Side-chain swaps in a minibinder against a URO-D domain protein

The target is a bacterial uroporphyrinogen decarboxylase (URO-D) domain-containing protein.

Target sequence: MLKKELSRVAPDYRRMVAAAENCRSEILPLYEHNVSCKIIDELAGSDVCGRMESGDFDAAFAAYGEFFRLAGYDVVTFEYCIGAAMPPGGALRGGMGPIQSRADLEAFPWEQIPDRYWDLAAPMFEALGRRMPYGMKAIGGVGNGAFELAEDLVGLQYLPFLEADDPEAHAELYRRIGDLMETIWTRFLKEFGELYCVCRIGDDLGFRSSLLTMPDTVRQLVIPQYKRVIDRVHAAGKPFLLHCCGCIFEVMDDLIAAGIDAKHSNEDAIAPFERWIHDYSDRIGLFGGIDMDFIVSRSPEEIRRKIDAEAPRFRDLANGFAIGTGNSIPDYVPAENYLAMLEAVNAYRDSLSQR

Starting binder sequence: MKFKEKIKKLESGSKKTKNPEKVKFLKKLANAALDFAKIADERKKINKKRIEIWLDILEDILYDNDDYFDDKELFDILKEAFELLEEILEELK

The two are predicted to dock like this:
Amino acid sequence: MLKKELSRVAPDYRRMVAAAENCRSEILPLYEHNVSCKIIDELAGSDVCGRMESGDFDAAFAAYGEFFRLAGYDVVTFEYCIGAAMPPGGALRGGMGPIQSRADLEAFPWEQIPDRYWDLAAPMFEALGRRMPYGMKAIGGVGNGAFELAEDLVGLQYLPFLEADDPEAHAELYRRIGDLMETIWTRFLKEFGELYCVCRIGDDLGFRSSLLTMPDTVRQLVIPQYKRVIDRVHAAGKPFLLHCCGCIFEVMDDLIAAGIDAKHSNEDAIAPFERWIHDYSDRIGLFGGIDMDFIVSRSPEEIRRKIDAEAPRFRDLANGFAIGTGNSIPDYVPAENYLAMLEAVNAYRDSLSQR
Amino acid sequence: MKFKEKIKKLESGSKKTKNPEKVKFLKKLANAALDFAKIADERKKINKKRIEIWLDILEDILYDNDDYFDDKELFDILKEAFELLEEILEELK
């Protein structure tokens, strides 16, 4: 059970900023894209899940932030997804999405979505601000990337046919998604930007061995929508982190050219983390490094030994680096295994503070 | 063909799934591949590279499944989708 700080190091969000700007810091920061509220509640004896469900966001974020503080994080990870403000019937639940033609694209209630988003999200961001632990800021922002939203609005298997039937409508879909993203991010940065030290978009461009769509679709239609947001994030003086699943090496140079400062979701199933370091550490910060399958399947003692070896080695090899899993901490991760990971990383972090 | 060999190997063996959420996700993706394949077969004019992307996805699903479970429904979907996509690819030569 997590009852007291796992590290003697006080939180300092500037360590995460350094990692995202591809700079070393004296103490290695921890990172996770998402940690299941069930795992938090199991470790901390809290009720984040229940408080979030009931809308008691002040109590929810008090417990949520306290977990990250005790666990040795320098930041609180939080985002609210555009998808939550979409009309029902999205394809991510299975089947066909609501947009299959130009007529559907034009009829879709695009202009209603930002107000719905803010009705849902503003109370949460406000509570996060009131309950932010001392010395910390948030990492995240407005969730969902352009491809992930296209997948929900149309369907992964149906997008190729929208393109084949009406390439102009297919391209316009991404521009309309970009309009949504830019509109919501603009207000986010104005009203809640001070809470955030690193801004992040998550997307789902790849699978184990390749991209989920044509590389030219990514280059010509998806990445331009990211760039609209990246430019605003940079204008607000913040680094931008891309969380993106899958084997995306083919478009990494294009993503870097668009202005990503750091990259996460470097799962070992795709490639060893050393390959990401070798190929990209001279240009961007790298977040991750801990193998999810190992954390799920091995003993706490095995996890501690692996972290003891890997954390110093990756820190020595990389430039900007934040250590975490290659994805997230979902419900099926044994809570004791995640705790073993945190203890091992924080022991290393403590050793760095004594230099 | 590694795909057909893997299907035969898994049909003869049994593994207990370690992650039911992963199996649910893989079935969803396999069904999407089958949906795509059926529509592509009806249209007869689809970009060869899109078929190749879905074949790669199907092979990746089979690789992950080899580690986790023996699920007849998933393998039936994969087999049907793969065979249909291979047939379409042959017709595009």

All structures and effects described here are predictions from a structural model, and none has been verified by measurement.

The first candidate carries p.Leu26Val, in the binder's second helix, where leucine only grazes target Phe207. In the model, the swap appears to have no effect on binding. Valine makes no steady target contact, although binder Phe25 now meets Phe207 and binder Asn19 gains a hydrogen bond to target Tyr332. The leucine probably contributes little, and the starting design remains the incumbent, the best design so far.

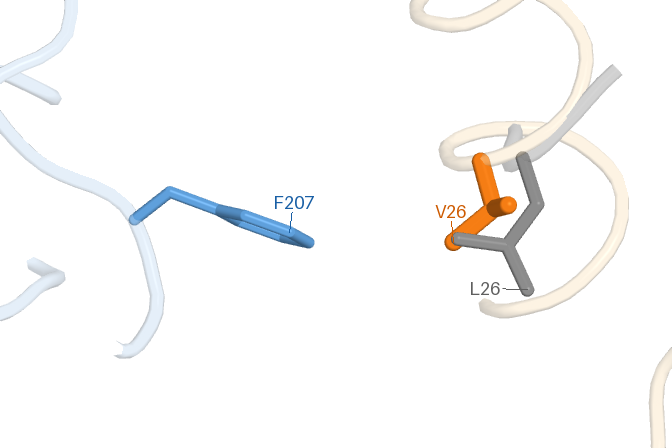
The p.Leu26Val swap beside target Phe207, with the old side chain in gray, the new one in orange and target residues in blue. In every panel, a dashed line is a polar contact in that particular model; some don't hold up in repeat predictions, and the text doesn't count them.

One turn along the helix, p.Leu29Trp replaces a leucine that rests against target Phe207. If this swap is made, predicted binding is likely to be comparable, so the incumbent stays. Tryptophan reaches target Leu156 and Leu212 as well as Phe207, but binder Lys28 loses its hydrogen bond to the backbone of target Leu92, and binder Asn19 leaves target Tyr332. The gains and losses may cancel.

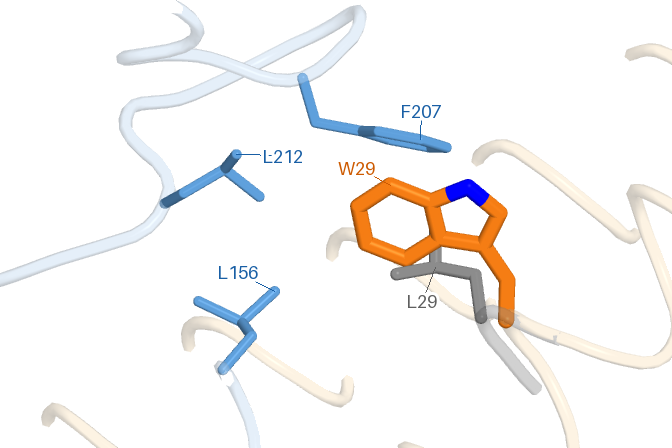
The p.Leu29Trp swap with target Leu156, Phe207 and Leu212.

The swap p.Ala32Pro alters a second-helix alanine that touches target Gln157. The computed call is binding greatly weakened relative to the incumbent. Proline still touches Gln157, while the bond from binder Lys28 to target Leu92 disappears. Because proline lacks the backbone amide hydrogen that a helix relies on, distortion of the helix is a likely cause.

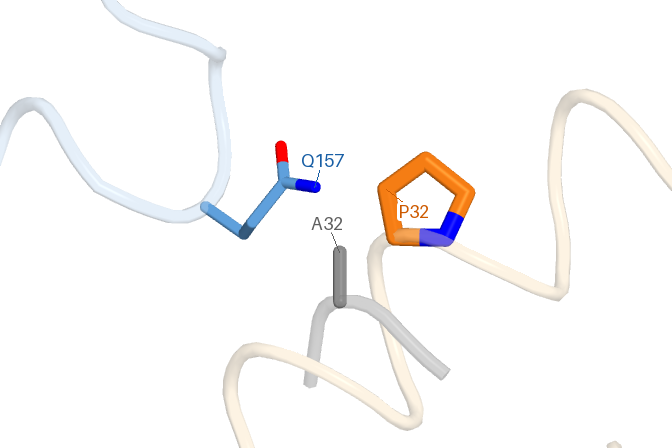
The p.Ala32Pro swap with target Gln157.

Farther along that helix, p.Ile39Val shortens an isoleucine lying against target Tyr158 and Phe161. The variant is predicted to leave the binder about as able to bind, and it is not kept. Valine holds on to Phe161 but gives up Tyr158, which suggests that this particular contact with the tyrosine is dispensable.

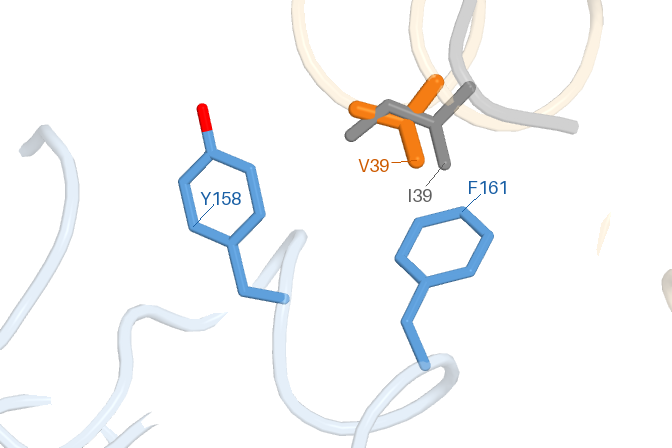
The p.Ile39Val swap with target Tyr158 and Phe161.

The candidate p.Asp35Leu replaces a second-helix aspartate that forms a hydrogen bond with target Gln157. According to the prediction, it binds far worse than the incumbent. Leucine lies against target Gln157 and Tyr158, but its side chain cannot form hydrogen bonds. Nonpolar contact seems a poor substitute for a polar partner to the glutamine's amide.

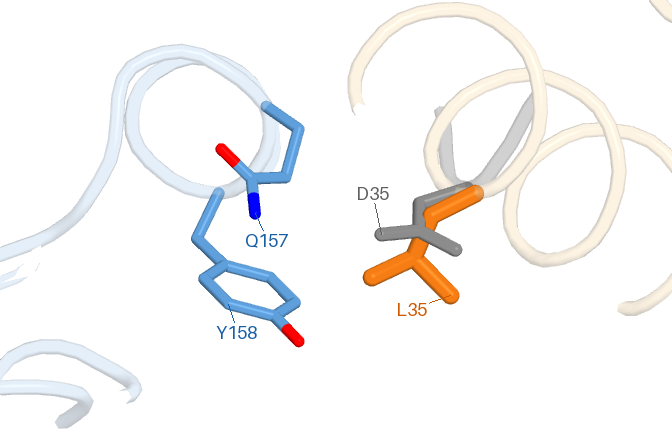
The p.Asp35Leu swap with target Gln157 and Tyr158.

In the binder's third helix, p.Ile53Tyr changes an isoleucine that sits against target loop residues Thr213 and Met214. Carrying this swap, the binder is expected to bind less well than the incumbent. Tyrosine keeps those neighbors and adds target Pro215, while elsewhere binder Phe36 parts from target Gln157. The larger ring may fit the loop awkwardly and shift the binder, though the contacts do not settle the cause.

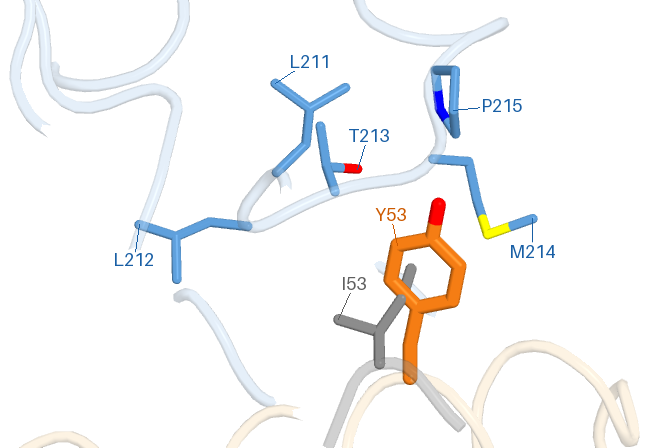
The p.Ile53Tyr swap with the target stretch from Leu211 to Pro215.

Also in the third helix, p.Asp60Met replaces an aspartate that touches target Phe207 and Arg208 and forms hydrogen bonds with the backbone and side chain of target Ser209. The swap appears to impair modelled binding severely. Methionine stays against Phe207 and Arg208 but loses the bonds to Ser209, which probably anchor the helix to this loop.

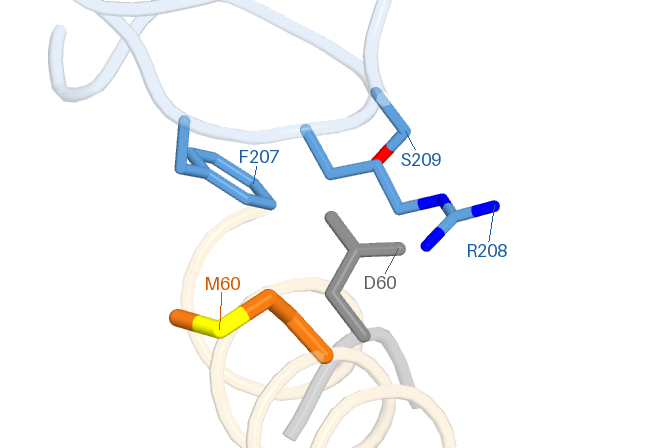
The p.Asp60Met swap with target Phe207, Arg208 and Ser209.

With the starting design still the incumbent, p.Leu29Glu puts a charge in place of the leucine beside target Phe207. If it is made, binding is expected to be much the same, and the swap is set aside. Glutamate finds no steady partner. Nearby, binder Ile61 leaves Phe207 as binder Asp56 meets it, and the Asn19 and Lys28 contacts lapse as they do with tryptophan. Since such different side chains are tolerated, position 29 seems to matter little.

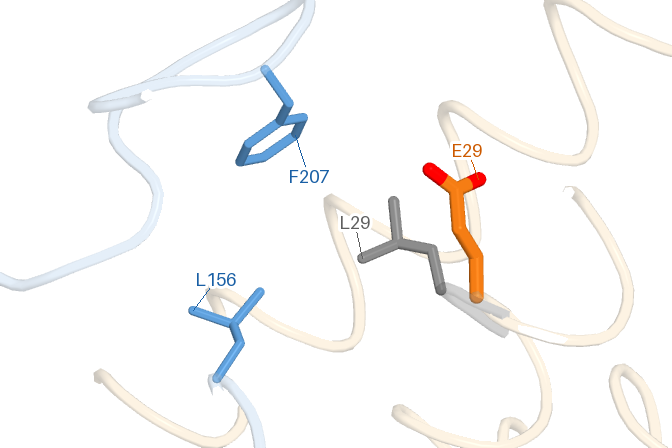
The p.Leu29Glu swap with target Leu156 and Phe207.

The swap p.Ala32Gln lengthens the small side chain next to target Gln157. Here the computed call is improved binding, and the candidate becomes the incumbent. Glutamine touches target Gly94 and Gln157 and forms a hydrogen bond with the latter. Binder Lys28 also settles against target Arg93 and Gly94, and binder Phe25 against target Phe207. Glutamine suits a helix, and it probably helps by spanning a gap and offering a polar group at its far end.

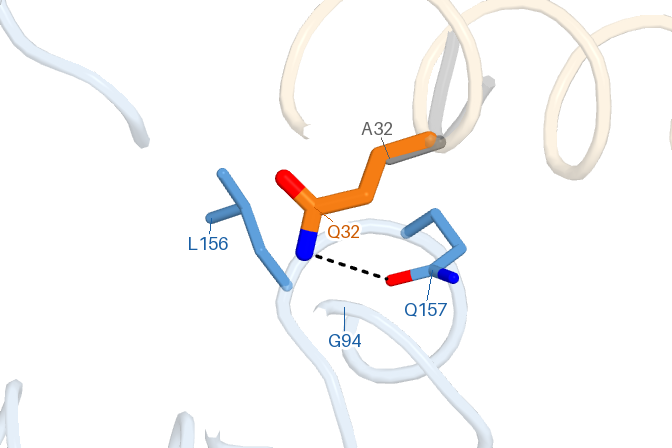
The p.Ala32Gln swap with target Gly94, Leu156 and Gln157.

On this new background, p.Asp35Glu extends the aspartate that touches target Gln157 and forms a hydrogen bond with it. The variant is predicted to leave the binder just about as able to bind, so aspartate stays. Glutamate bonds to both Gln157 and target Tyr158, and binder Asn19 gains a bond to target Tyr332, without evident benefit. Set beside the leucine result, this suggests that a polar partner for Gln157 matters more than side-chain length.

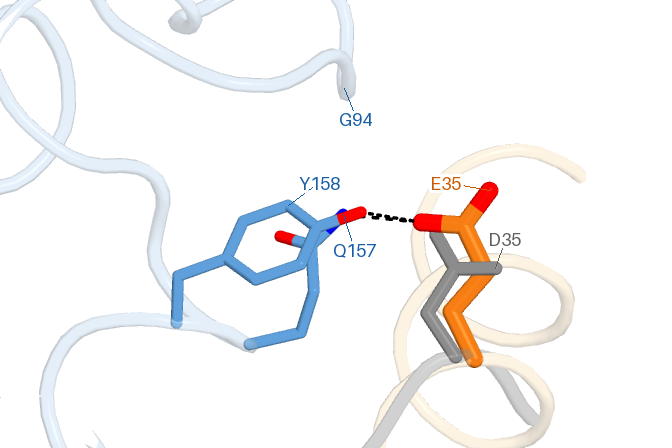
The p.Asp35Glu swap with target Gly94, Gln157 and Tyr158.

The candidate p.Asp60Leu replaces the aspartate that lies along target Phe207, Arg208 and Ser209 and bonds to the serine. According to the prediction, it binds far worse than the incumbent. Leucine retains only Phe207 and Arg208. Binder Lys22 comes close to the like charge of Arg208, binder Lys28 withdraws from target Arg93 and Gly94, and binder Gln32 also leaves Gly94. Methionine and leucine both forfeit the bonds to Ser209, making that loss the likeliest shared cause.

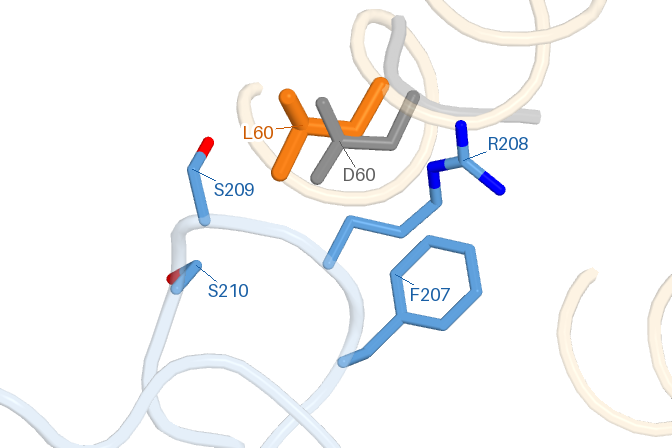
The p.Asp60Leu swap with target Phe207, Arg208, Ser209 and Ser210.

In the second helix, p.Phe25Met removes a ring that leans on target Phe207. Carrying it, the binder is essentially unchanged in predicted binding, and the incumbent stands. Methionine has no lasting contact with the target, so the meeting of the aromatic rings seems to add little.

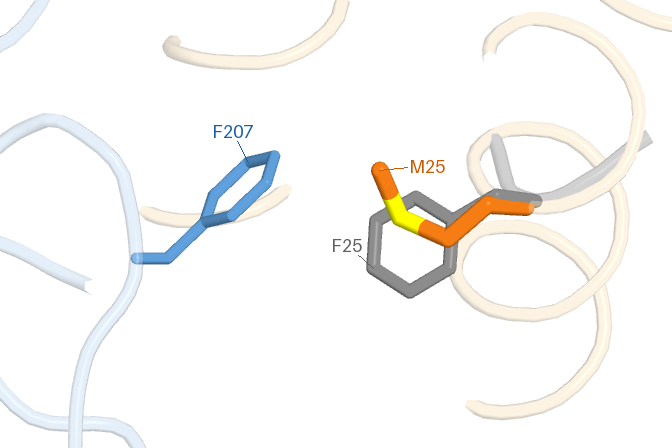
The p.Phe25Met swap with target Phe207.

The swap p.Arg50Tyr changes a third-helix arginine that touches target Pro160 and Met214, forms a salt bridge with target Glu163 and makes a hydrogen bond to target Thr213. It appears to improve modelled binding, and it joins Gln32 in a new incumbent. Tyrosine lies against Pro160, Glu163 and Met214 and forms hydrogen bonds with Glu163 and Thr213. Elsewhere, binder Lys22 gains a salt bridge to target Asp293. The rigid ring plausibly suits the nonpolar proline and methionine while its hydroxyl serves the polar partners, though the new salt bridge may also contribute.

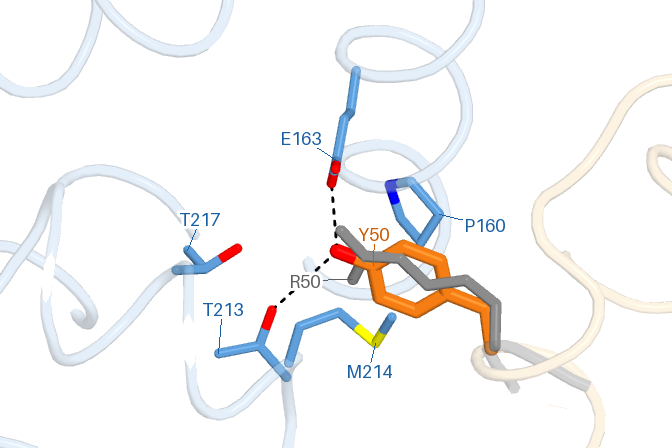
The p.Arg50Tyr swap with target Pro160, Glu163, Thr213, Met214 and Thr217.

The candidate p.Phe25Lys puts a flexible, charged side chain in place of the ring touching target Phe207. If this swap is made, binding is expected to be comparable, and the incumbent is retained. Lysine, like methionine, makes no steady target contact, again suggesting that position 25 is peripheral.

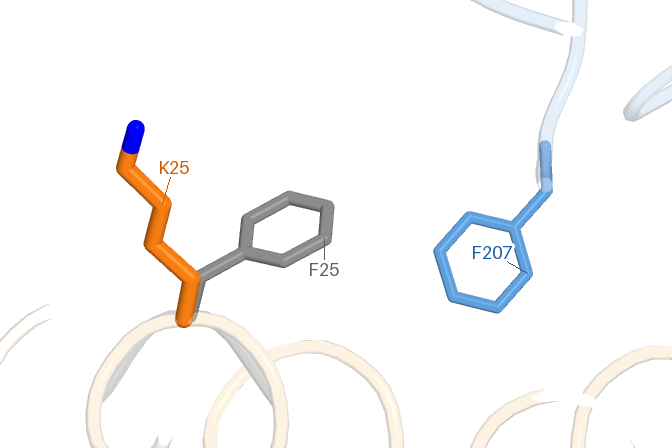
The p.Phe25Lys swap with target Phe207.

The best design overall is p.Ala32Gln/p.Arg50Tyr. It is predicted to bind far better than the starting design, and its interface is modelled with confidence.

Final binder sequence: MKFKEKIKKLESGSKKTKNPEKVKFLKKLANQALDFAKIADERKKINKKYIEIWLDILEDILYDNDDYFDDKELFDILKEAFELLEEILEELK

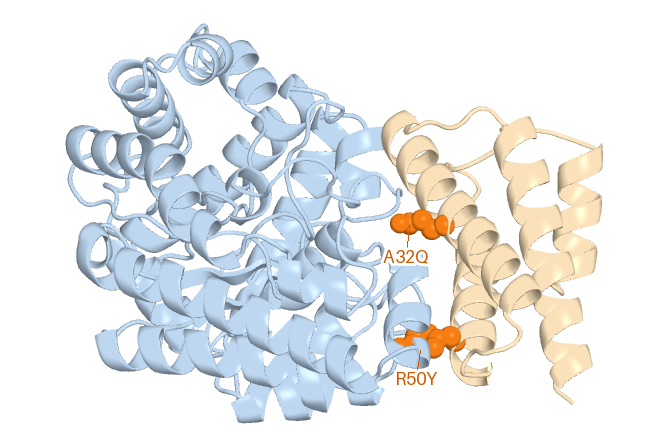
The final complex, with the target in pale blue, the binder in pale orange and the side chains introduced by p.Ala32Gln/p.Arg50Tyr as orange spheres.

Against this target, the predictions favor well-placed hydrogen bonds amid nonpolar contact. They favor aspartate at binder position 60 for target Ser209, and aspartate or glutamate at 35 together with glutamine at 32 for target Gln157. At 50 they prefer tyrosine to arginine, offering a ring to target Pro160 and Met214 and hydrogen bonds to target Glu163 and Thr213. Around these, binder Phe36 and Ile39 cover target Phe161, binder Trp54 meets target Leu156, and binder Ile57 and Ile61 meet target Phe207, while binder Arg43 and Asp64 pair with target Asp165 and Arg208, respectively. Of these supporting positions only 39 is tested, and valine serves about as well there.

The predictions disfavor nonpolar replacements at binder positions 35 and 60, proline in the helix at 32, and a bulky tyrosine in place of isoleucine at 53. Positions 25, 26 and 29 tolerate the swaps tried without gain, and touching more of the target does not by itself improve predicted binding.